# Mutational analysis of a minibinder against a ChrR-like cupin

The target is a ChrR-like cupin domain-containing protein from Pseudomonadota, and the sequence used may represent only one of its domains. The binding site combines largely hydrophobic strand residues with neighboring loops, including a long, polar stretch near the C-terminus.

Target sequence: MTTKVAHAAQKTPKMQATPGGSVIVKPEEMEWQPTQFEKVWIKILYEDRDKGEMTCLAKLDPGAKLPMHMHPEIEQAYVLEGSMTDHDGTVHAGEYVWRHGGSVHDNVSEEGAIVLAVYRKPNLFQNSTGLNARKDAG

The starting binder has 81 residues and three helices: SPDDILNSPFGLSDEQLERYPIEEQLEMTQDMIDYLQEMLDRVNNGENPELSEEQIEARRDFLEGALKINRVKYAKLKAKL

Backbone model:
């Protein structure tokens, strides 16, 4: 399902390769980017468009909501600040959560949160049609 | 700038998607339909080894809903050609 996007310019995240092969990413030197959801911002730390893999920091301002979405593959998340709540409960700072691929949920963060999220495939929202929804297209 | 948001795990807004040429929007929408249908076929073929029956039903319902939405989008885009 990988579709080439003729109008998308390559945007290289701020990353610093080292002689030893490590890529050191410094989120404090990056700008939060808006998403389609109010009060939800991202910093992309790692991305492989061919595989559909992504690691990001997500910032949820107080009261932020993510509508119902599906994780095609395992979702893994570590809460750095605040908390995230869904129908299974609340995950607080210092805690880790994962969900099986194919799981569906929504989220709310009443107090706000900063979360490190690792995706093997992009999230799917019911209205997804864009670039992130086209991962693994051929 | 579209470049600042294009690679978001939270998808594109309708406004952002609409900045692409209609032909590209049709292609992206068709690709999404194909992807969602493939996933739904796998669900219906029993490829849910890690999910409970309740989770499988939620997954099926989600995929069916997303397919409906994207097929309506495709039809509306096609009508603009």
């Amino acid at each position: 399902m990988t579709t080439k996007v003729a109008h998308a310019a390559q945007k290289t995240p701020k990353m610093q390769a080292t002689p030893g092969g490590s890529v050191i990413v410094k989120p404090e030197e990056m700008e939060w980017q808006p998403t389609q959801f109010e009060k939800v911002w991202i910093k992309i730390l790692y991305e492989d468009r061919d595989k559909g893999e992504m690691t990001c920091l997500a910032k949820l301002d107080p009261g932020a909501k993510l509508p119902m979405h599906m994780h095609p593959e395992i979702e893994q998340a570590y809460v750095l600040e605040g908390s995230m709540t869904d129908h299974d409960g609340t995950v607080h700072a210092g805690e880790y959560v994962w969900r099986h691929g194919g799981s569906v949920h929504d989220n709310v963060s009443e107090e706000g949160a900063i979360v490190l999220a690792v995706y093997r495939k992009p999230n799917l929202f019911q209205n997804s049609t864009g670039l992130n929804a086209r991962k693994d297209a051929g | 700038s579209p470049d600042d948001i294009l690679n978001s795990p939270f998808g594109l807004s309708d406004e952002q998607l609409e900045r692409y040429p209609i032909e590209e929007q049709l292609e992206m929408t068709q690709d999404m339909i194909d992807y969602l249908q493939e996933m739904l076929d796998r669900v219906n073929n029993g490829e849910n080894p890690e999910l409970s029956e309740e989770q499988i039903e939620a997954r099926r319902d989600f995929l069916e809903g997303a397919l409906k939405i994207n097929r309506v989008k495709y039809a509306k885009l096609k009508a603009k050609l």

Every structure and outcome here comes from computation, with no experimental measurement. Each candidate carries mutations in the binder and is compared with the parent sequence, the best design up to that point.

## 1. Positions 6 and 59

The first candidate combines p.Leu6Pro and p.Arg59Ala. Leu6, in the N-terminal loop, rests on target Leu131, and Arg59, in helix 3, lies against target Met70 and Gly102. The pair is predicted to favor complex formation and enters the parent sequence.

Both new residues only graze the target, but binder Asn7 gains a hydrogen bond to target Glu47. Proline may stiffen the loop, while alanine removes a charge from beside a nonpolar side chain.

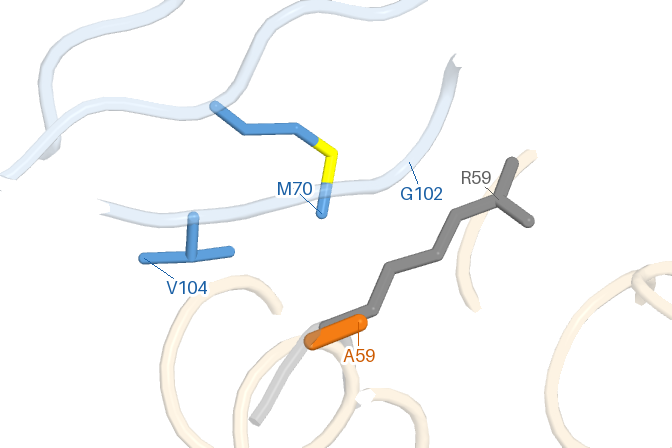
The p.Arg59Ala site with target Met70, Gly102 and Val104, showing the old side chain in gray, the new one in orange and the target in blue. Each close-up shows one of several predicted models, with close polar atoms joined by dashes; the text counts only contacts that most of the models share.

## 2. Positions 12, 14 and 17

This candidate carries p.Leu12Pro in the loop, with p.Asp14Met and p.Leu17Phe in helix 1. Leu12 and Asp14 make only glancing contacts, and Leu17 sits on target Thr129. Should the binder carry all three, its predicted affinity will rise, so they are retained.

Pro12 settles on target Gly130, Phe17 keeps the Thr129 contact, and Met14 remains peripheral. A more rigid loop and a larger nonpolar surface may both contribute.

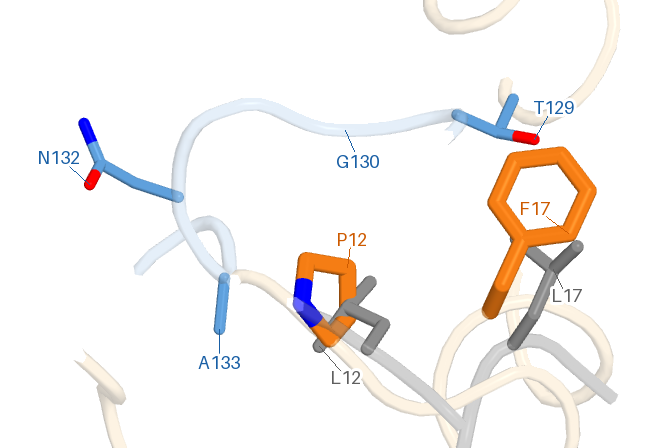
The p.Leu12Pro and p.Leu17Phe sites with target Thr129, Gly130, Asn132 and Ala133.

## 3. Positions 62, 63 and 66

Helix 3 receives p.Phe62Gln, p.Leu63Met and p.Ala66Arg. Phe62 nestles among target Met68, His69, Met70, Val104 and Leu124 to Gln126. Leu63 touches target Met70, and Ala66 target Gln126. All told, the variant is predicted to bind much more weakly and is dropped.

No reliable binding arrangement emerges. Losing the aromatic ring from a largely hydrophobic pocket is a plausible cause, as is crowding by arginine.

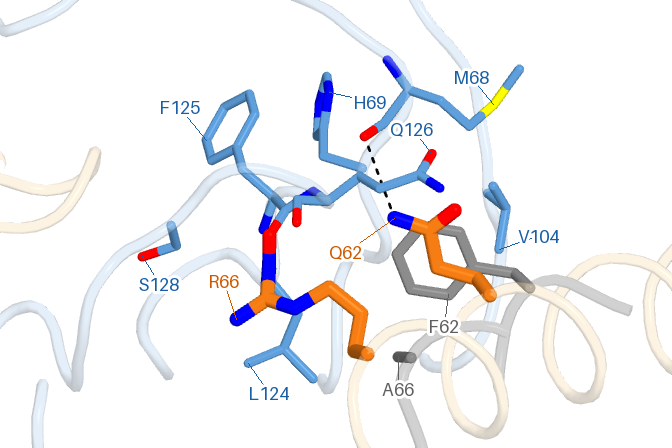
The p.Phe62Gln and p.Ala66Arg sites with target Met68, His69, Val104, Phe125 and Gln126.

## 4. Positions 51 and 55

The mutations are p.Leu51Gln and p.Gln55Lys. Loop residue Leu51 contacts target Gly102, and Gln55 in helix 3 brushes target Arg99. In the model, the pair leaves complex formation essentially unaffected, and the parent sequence stands.

Gln51 moves onto target His100, and Lys55 forms a salt bridge with target Asp88. Contacts lost at binder Pro12 and Glu50 may offset these gains, and an ion pair near solvent often adds little.

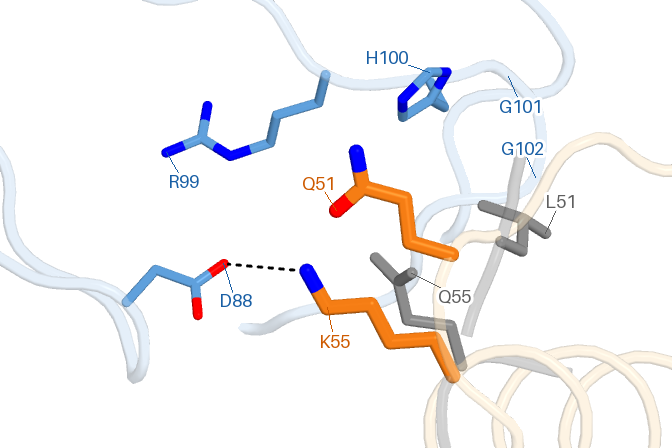
The p.Leu51Gln and p.Gln55Lys sites with target Asp88, Arg99, His100 and Gly102.

## 5. Positions 35 and 69

Here p.Tyr35Leu in helix 2 accompanies p.Ile69Phe in helix 3. Tyr35 spans target Leu124 and Leu131, while Ile69 meets target Gln126. With both mutations, affinity is expected to fall, and neither is kept.

Leu35 reaches only target Leu124, Phe69 shifts to target Asn127 and Thr129, and binder Phe62 loses its backbone hydrogen bond. Shorter reach at one position and added bulk at the other may loosen the fit.

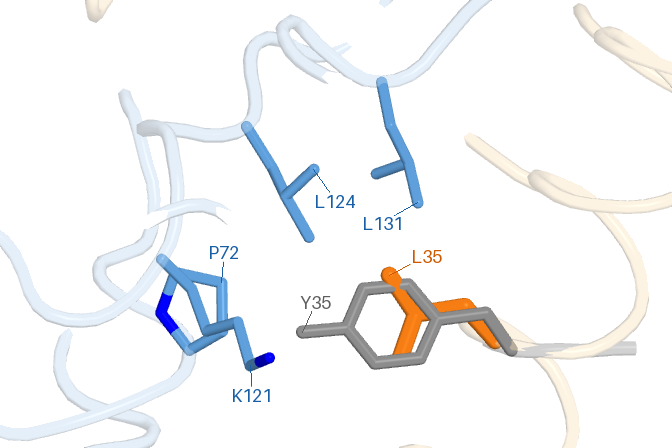
The p.Tyr35Leu site with target Pro72, Lys121, Leu124 and Leu131.

## 6. Positions 27, 35 and 63

This candidate combines p.Glu27Leu, p.Tyr35Asn and p.Leu63Glu. Glu27 in helix 2 pairs with target Arg134, Tyr35 covers target Leu124 and Leu131, and Leu63 touches target Met70. Overall, its computed binding is far weaker, and it is set aside.

The salt bridge disappears, Asn35 misses target Leu131, and Glu63 puts a charge against target Met70. Each plausibly worsens the chemical match.

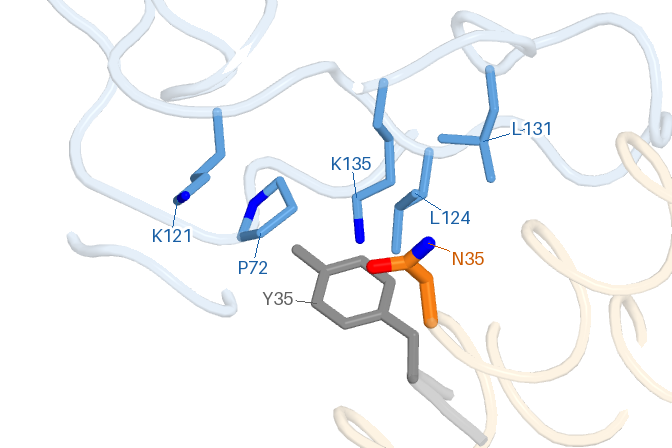
The p.Tyr35Asn site with target Pro72, Lys121, Leu124 and Leu131.

## 7. Positions 9 and 28

The mutations are p.Pro9Ser and p.Met28Asp. Pro9 fits against target Ile42, Met54, Cys56 and Tyr119, and its backbone hydrogen-bonds to that of target Asn123. Met28 in helix 2 covers target Gly130. The pair is predicted to disfavor complex formation and is not retained.

Ser9 bonds to the target Asn123 backbone but gives up the packing, and Asp28 makes no lasting contact. Lost hydrophobic burial probably explains the decline.

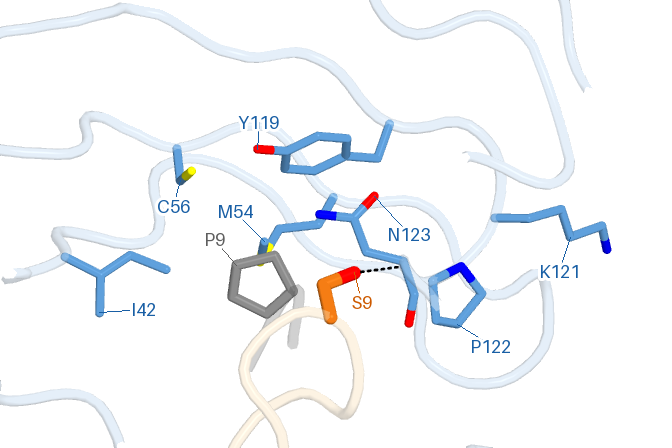
The p.Pro9Ser site with target Ile42, Met54, Cys56, Tyr119 and Asn123.

## 8. Positions 2 and 7

The N-terminal loop receives p.Pro2Asp and p.Asn7Trp. Pro2 touches target Ala137, while Asn7 hydrogen-bonds to target Glu47 and lies against target Arg49 and Met54. Should the binder carry both, its modelled affinity will fall, so the parent sequence remains.

Asp2 disengages. Trp7 extends to target Pro122, Lys135 and Asp136, but the Glu47 bond is lost and the binder shifts. The indole may be too large for the original arrangement.

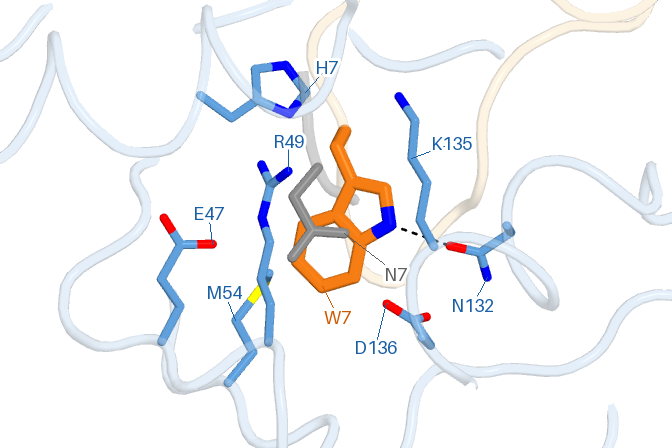
The p.Asn7Trp site with target Glu47, Arg49, Met54, Lys135 and Asp136.

## 9. Positions 70 and 73

Helix 3 receives p.Asn70Gln and p.Lys73Arg. Asn70 hydrogen-bonds to the backbone of target Ser128, and Lys73 to target Thr129 and the backbone of target Asn127. All told, this variant is predicted to bind more strongly and becomes the parent sequence.

Gln70 bonds to the backbone at target Gln126 and Ser128, and Arg73 at Asn127 and Ser128. Longer hydrogen-bond donors probably reach the loop's exposed carbonyls more readily.

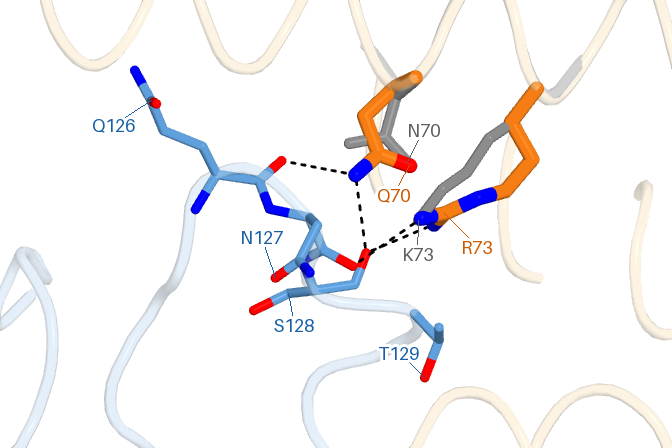
The p.Asn70Gln and p.Lys73Arg sites with target Gln126, Asn127, Ser128 and Thr129.

## 10. Positions 14 and 17

Helix 1 receives p.Met14Asp and p.Phe17Ala, at residues that both now rest on target Thr129. The pair is computed to strongly disfavor complex formation and is discarded.

Ala17 still touches target Thr129, but Asp14 only skims target Asn127. Reduced nonpolar cover over the threonine may be responsible.

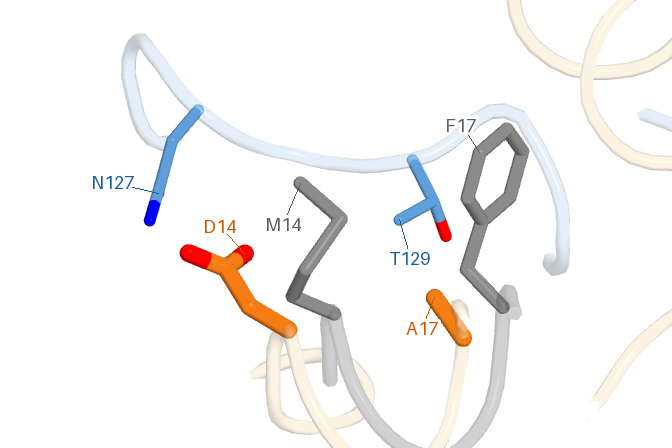
The p.Phe17Ala and p.Met14Asp sites with target Asn127 and Thr129.

## 11. Positions 32 and 73

This candidate pairs p.Met32Val with p.Arg73Gln. Met32 in helix 2 contacts target Leu124, Ser128, Gly130 and Leu131, and Arg73 bonds to the target loop's backbone. With these mutations, predicted affinity falls, and the parent sequence is kept.

Val32 no longer reaches target Leu124, and Gln73 holds no consistent contact. Both side chains appear too short.

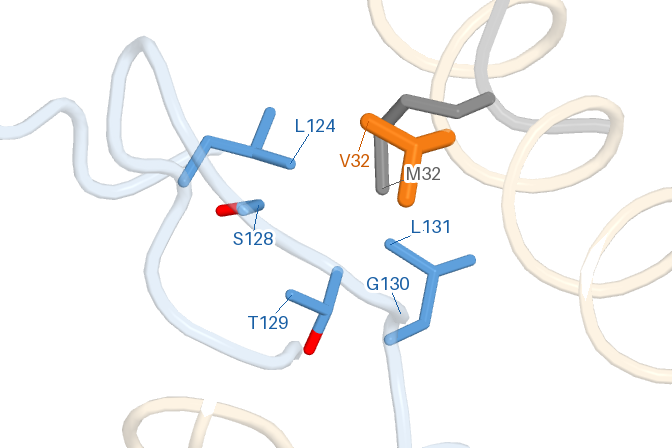
The p.Met32Val site with target Leu124, Ser128, Gly130 and Leu131.

## 12. Positions 10 and 48

The loop mutations are p.Phe10Asp and p.Asn48His. Phe10 is surrounded by target Thr35, Phe37, Val40, Leu66, Asn123 and Phe125, whereas Asn48 grazes target Gly101. On balance, the variant is expected to bind more weakly and is not adopted.

Asp10 still touches both target phenylalanines and bonds to target Asn123, while His48 bonds to the target Gly101 backbone. These bonds probably cannot repay the cost of replacing a ring with a charge in a hydrophobic pocket.

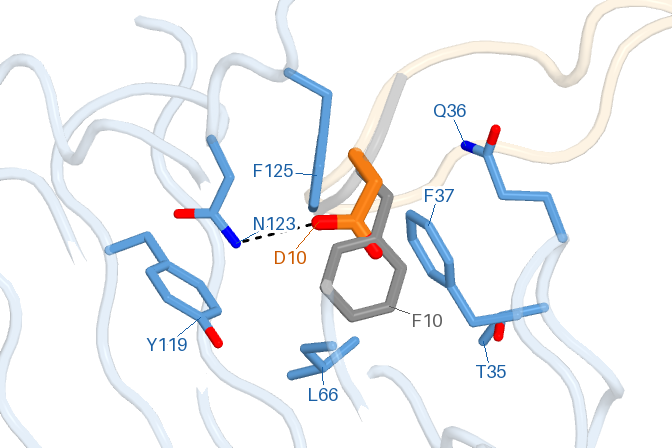
The p.Phe10Asp site with target Thr35, Phe37, Leu66, Asn123 and Phe125.

## 13. Positions 11 and 62

Here p.Gly11Ile accompanies p.Phe62Trp. Loop residue Gly11 makes a backbone hydrogen bond to target Gln36, and Phe62 fills the pocket beside target His69. The pair is predicted to disfavor complex formation and is dropped.

Trp62 preserves the pocket contacts and adds a bond to the target Met68 backbone. Ile11 trades the Gln36 bond for packing on target Ser128, Gly130 and Leu131. The binder shifts and its Asn7 loses its hydrogen bonds, perhaps because of bulk at either position.

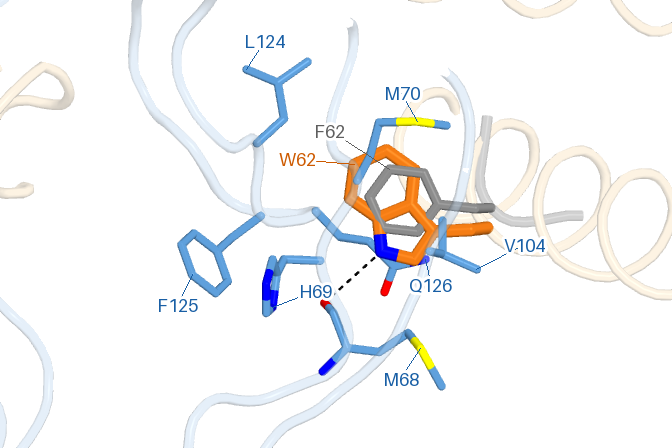
The p.Phe62Trp site with target Met68, His69, Met70, Val104 and Phe125.

## 14. Positions 4, 11 and 66

This candidate carries p.Asp4Glu, p.Gly11Asp and p.Ala66Glu. Asp4 in the N-terminal loop has no stable partner, Gly11 bonds to target Gln36, and Ala66 abuts target Gln126. Should the binder carry all three, its computed affinity will fall sharply, so none is kept.

Glu4 stays free, while Asp11 and Glu66 add hydrogen bonds along target Asn127 to Thr129. However, binder Pro9 loses its bond to target Asn123. Burying carboxylates without positive partners may cost more than the new bonds return.

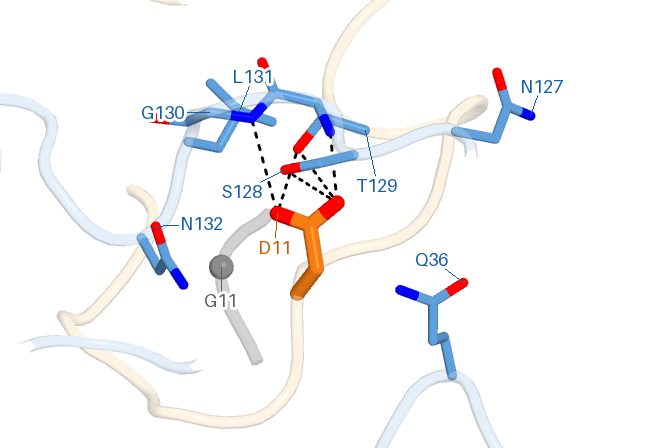
The p.Gly11Asp site with target Gln36, Ser128 and Thr129.

## 15. Positions 63, 69 and 73

Helix 3 receives p.Leu63Met, p.Ile69Leu and p.Arg73Gln. Leu63 touches target Met70, Ile69 meets target Gln126 and Asn127, and Arg73 bonds to the target backbone. All told, the variant is predicted to bind far more weakly and is set aside.

Met63 keeps its contact, but Leu69 loses target Asn127 and Gln73 only brushes target Thr129. As in candidate 11, the missing arginine bonds are a likely contributor.

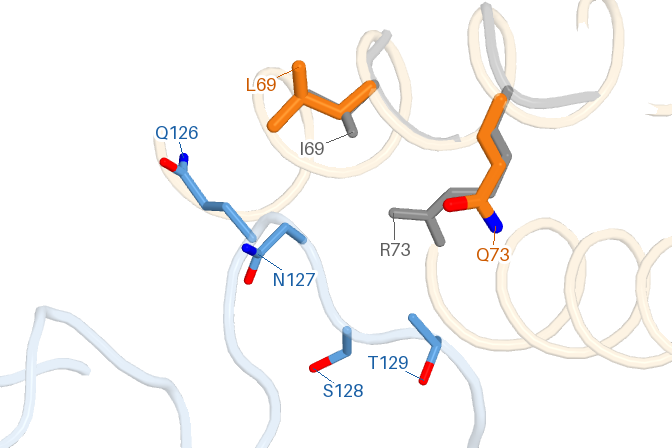
The p.Ile69Leu and p.Arg73Gln sites with target Gln126 to Thr129.

## 16. Positions 6, 9 and 62

The mutations are p.Pro6Asp, p.Pro9Lys and p.Phe62Met. Pro6 skims target Arg49 and Ala133, Pro9 occupies the patch around target Met54, and Phe62 sits beside target His69. The combination is modelled to strongly disfavor complex formation and is not retained.

The binder shifts, leaving Asp6 loosely beside target Ile42's neighbor on the strand, Ile44. Lys9 bonds to target Tyr119 but loses Cys56, and Met62 loses target Met68, Met70 and Leu124. Neither flexible chain seems to match the shape of the ring it replaces.

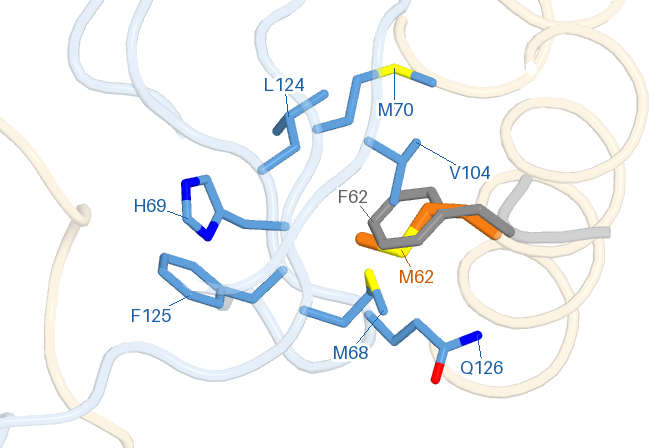
The p.Phe62Met site with target Met68, His69, Met70, Val104 and Leu124.

## 17. Positions 9 and 70

This candidate pairs p.Pro9Trp with p.Gln70Asn. Pro9 lies on the target's hydrophobic strands, and Gln70 bonds to the backbone of target Gln126 and Ser128. With both mutations, affinity is expected to drop steeply, and the parent sequence stands.

Trp9 retains only target Met54, and Asn70 no longer forms either bond. Alongside the serine and lysine results, this suggests that position 9 needs proline's compact shape.

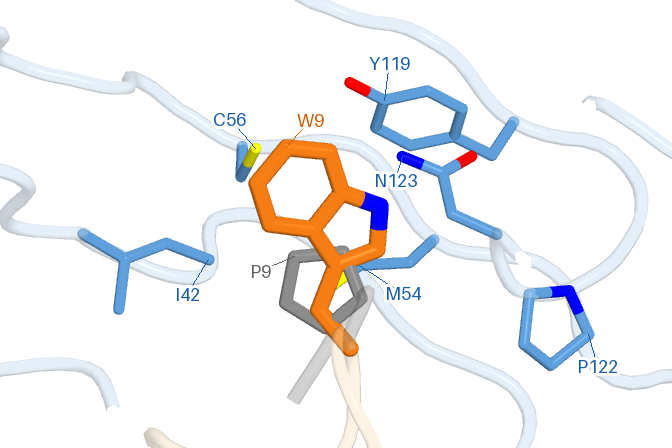
The p.Pro9Trp site with target Ile42, Met54, Cys56, Tyr119 and Asn123.

## 18. Positions 8, 28 and 39

The mutations are p.Ser8Ile, p.Met28Tyr and p.Met39Gln. Loop residue Ser8 makes only light contacts, while in helix 2 Met28 now lies against target Arg134 and Met39 against target Leu124. Overall, predicted binding is much weaker, and the candidate is discarded.

Ile8 remains marginal, Tyr28 sits on target Gly130, and Gln39 largely releases target Leu124. Binder Pro9 also loses packing and its backbone bond, possibly because its bulkier neighbor distorts the loop.

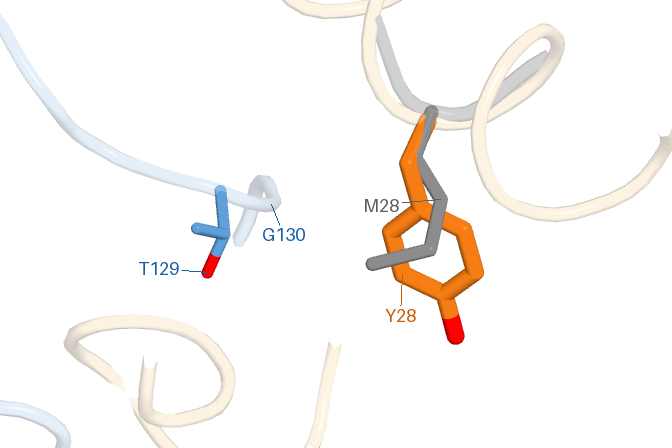
The p.Met28Tyr site with target Thr129 and Gly130, with the old binder overlaid on the new pose.

## 19. Positions 21 and 36

Here p.Pro21Ile accompanies p.Leu36Val. Pro21, in the loop before helix 2, grazes target Ala137, and Leu36 in that helix contacts target Leu124. The pair is predicted to strongly disfavor complex formation and is not adopted.

Ile21 has no lasting contact and Val36 keeps target Leu124, yet the binder shifts and its Asn7 loses its hydrogen bonds. The local contacts do not explain so large a decline.

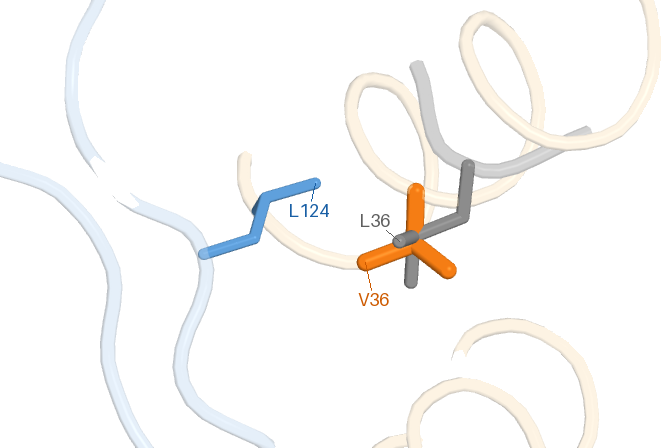
The p.Leu36Val site with target Leu124.

## The resulting design

Candidate 9 is the best overall, with a confidently modelled interface and far stronger predicted binding than the starting design. It carries p.Leu6Pro, p.Leu12Pro, p.Asp14Met, p.Leu17Phe, p.Arg59Ala, p.Asn70Gln and p.Lys73Arg.

Final sequence: SPDDIPNSPFGPSMEQFERYPIEEQLEMTQDMIDYLQEMLDRVNNGENPELSEEQIEAARDFLEGALKIQRVRYAKLKAKL

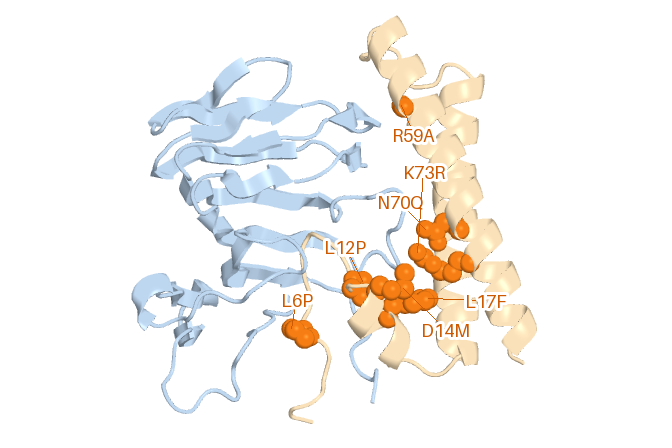
The whole final complex, with the target in pale blue, the binder in pale orange and side chains that differ from the start as orange spheres.

## What the target wants from a binder

Because mutations are always tested in groups, single-position preferences are inferences. The predictions favor three hydrophobic anchors on the binder: a compact Pro9 against target Ile42, Met54, Cys56 and Tyr119, Phe10 among target Phe37, Val40 and Phe125, and Phe62 between target Met70, Val104 and Leu124. A small polar Asn7 ties the binder's loop to target Glu47.

Along the target's long loop, the predictions favor long hydrogen-bond donors, Gln70 and Arg73, directed at the backbone of Gln126 to Ser128. They also favor nonpolar cover from binder Pro12, Met14 and Phe17 around target Thr129 and Gly130, and from binder Met32, Tyr35, Leu36 and Met39 over target Leu124 and Leu131. Acidic residues in helix 2, such as Glu27, suit target Arg134.

The models argue against charges on hydrophobic patches, shorter side chains along the target loop, and extra bulk at binder positions 7 to 9, 11 and 66. New hydrogen bonds or salt bridges bring no predicted gain in candidates that also lose established packing.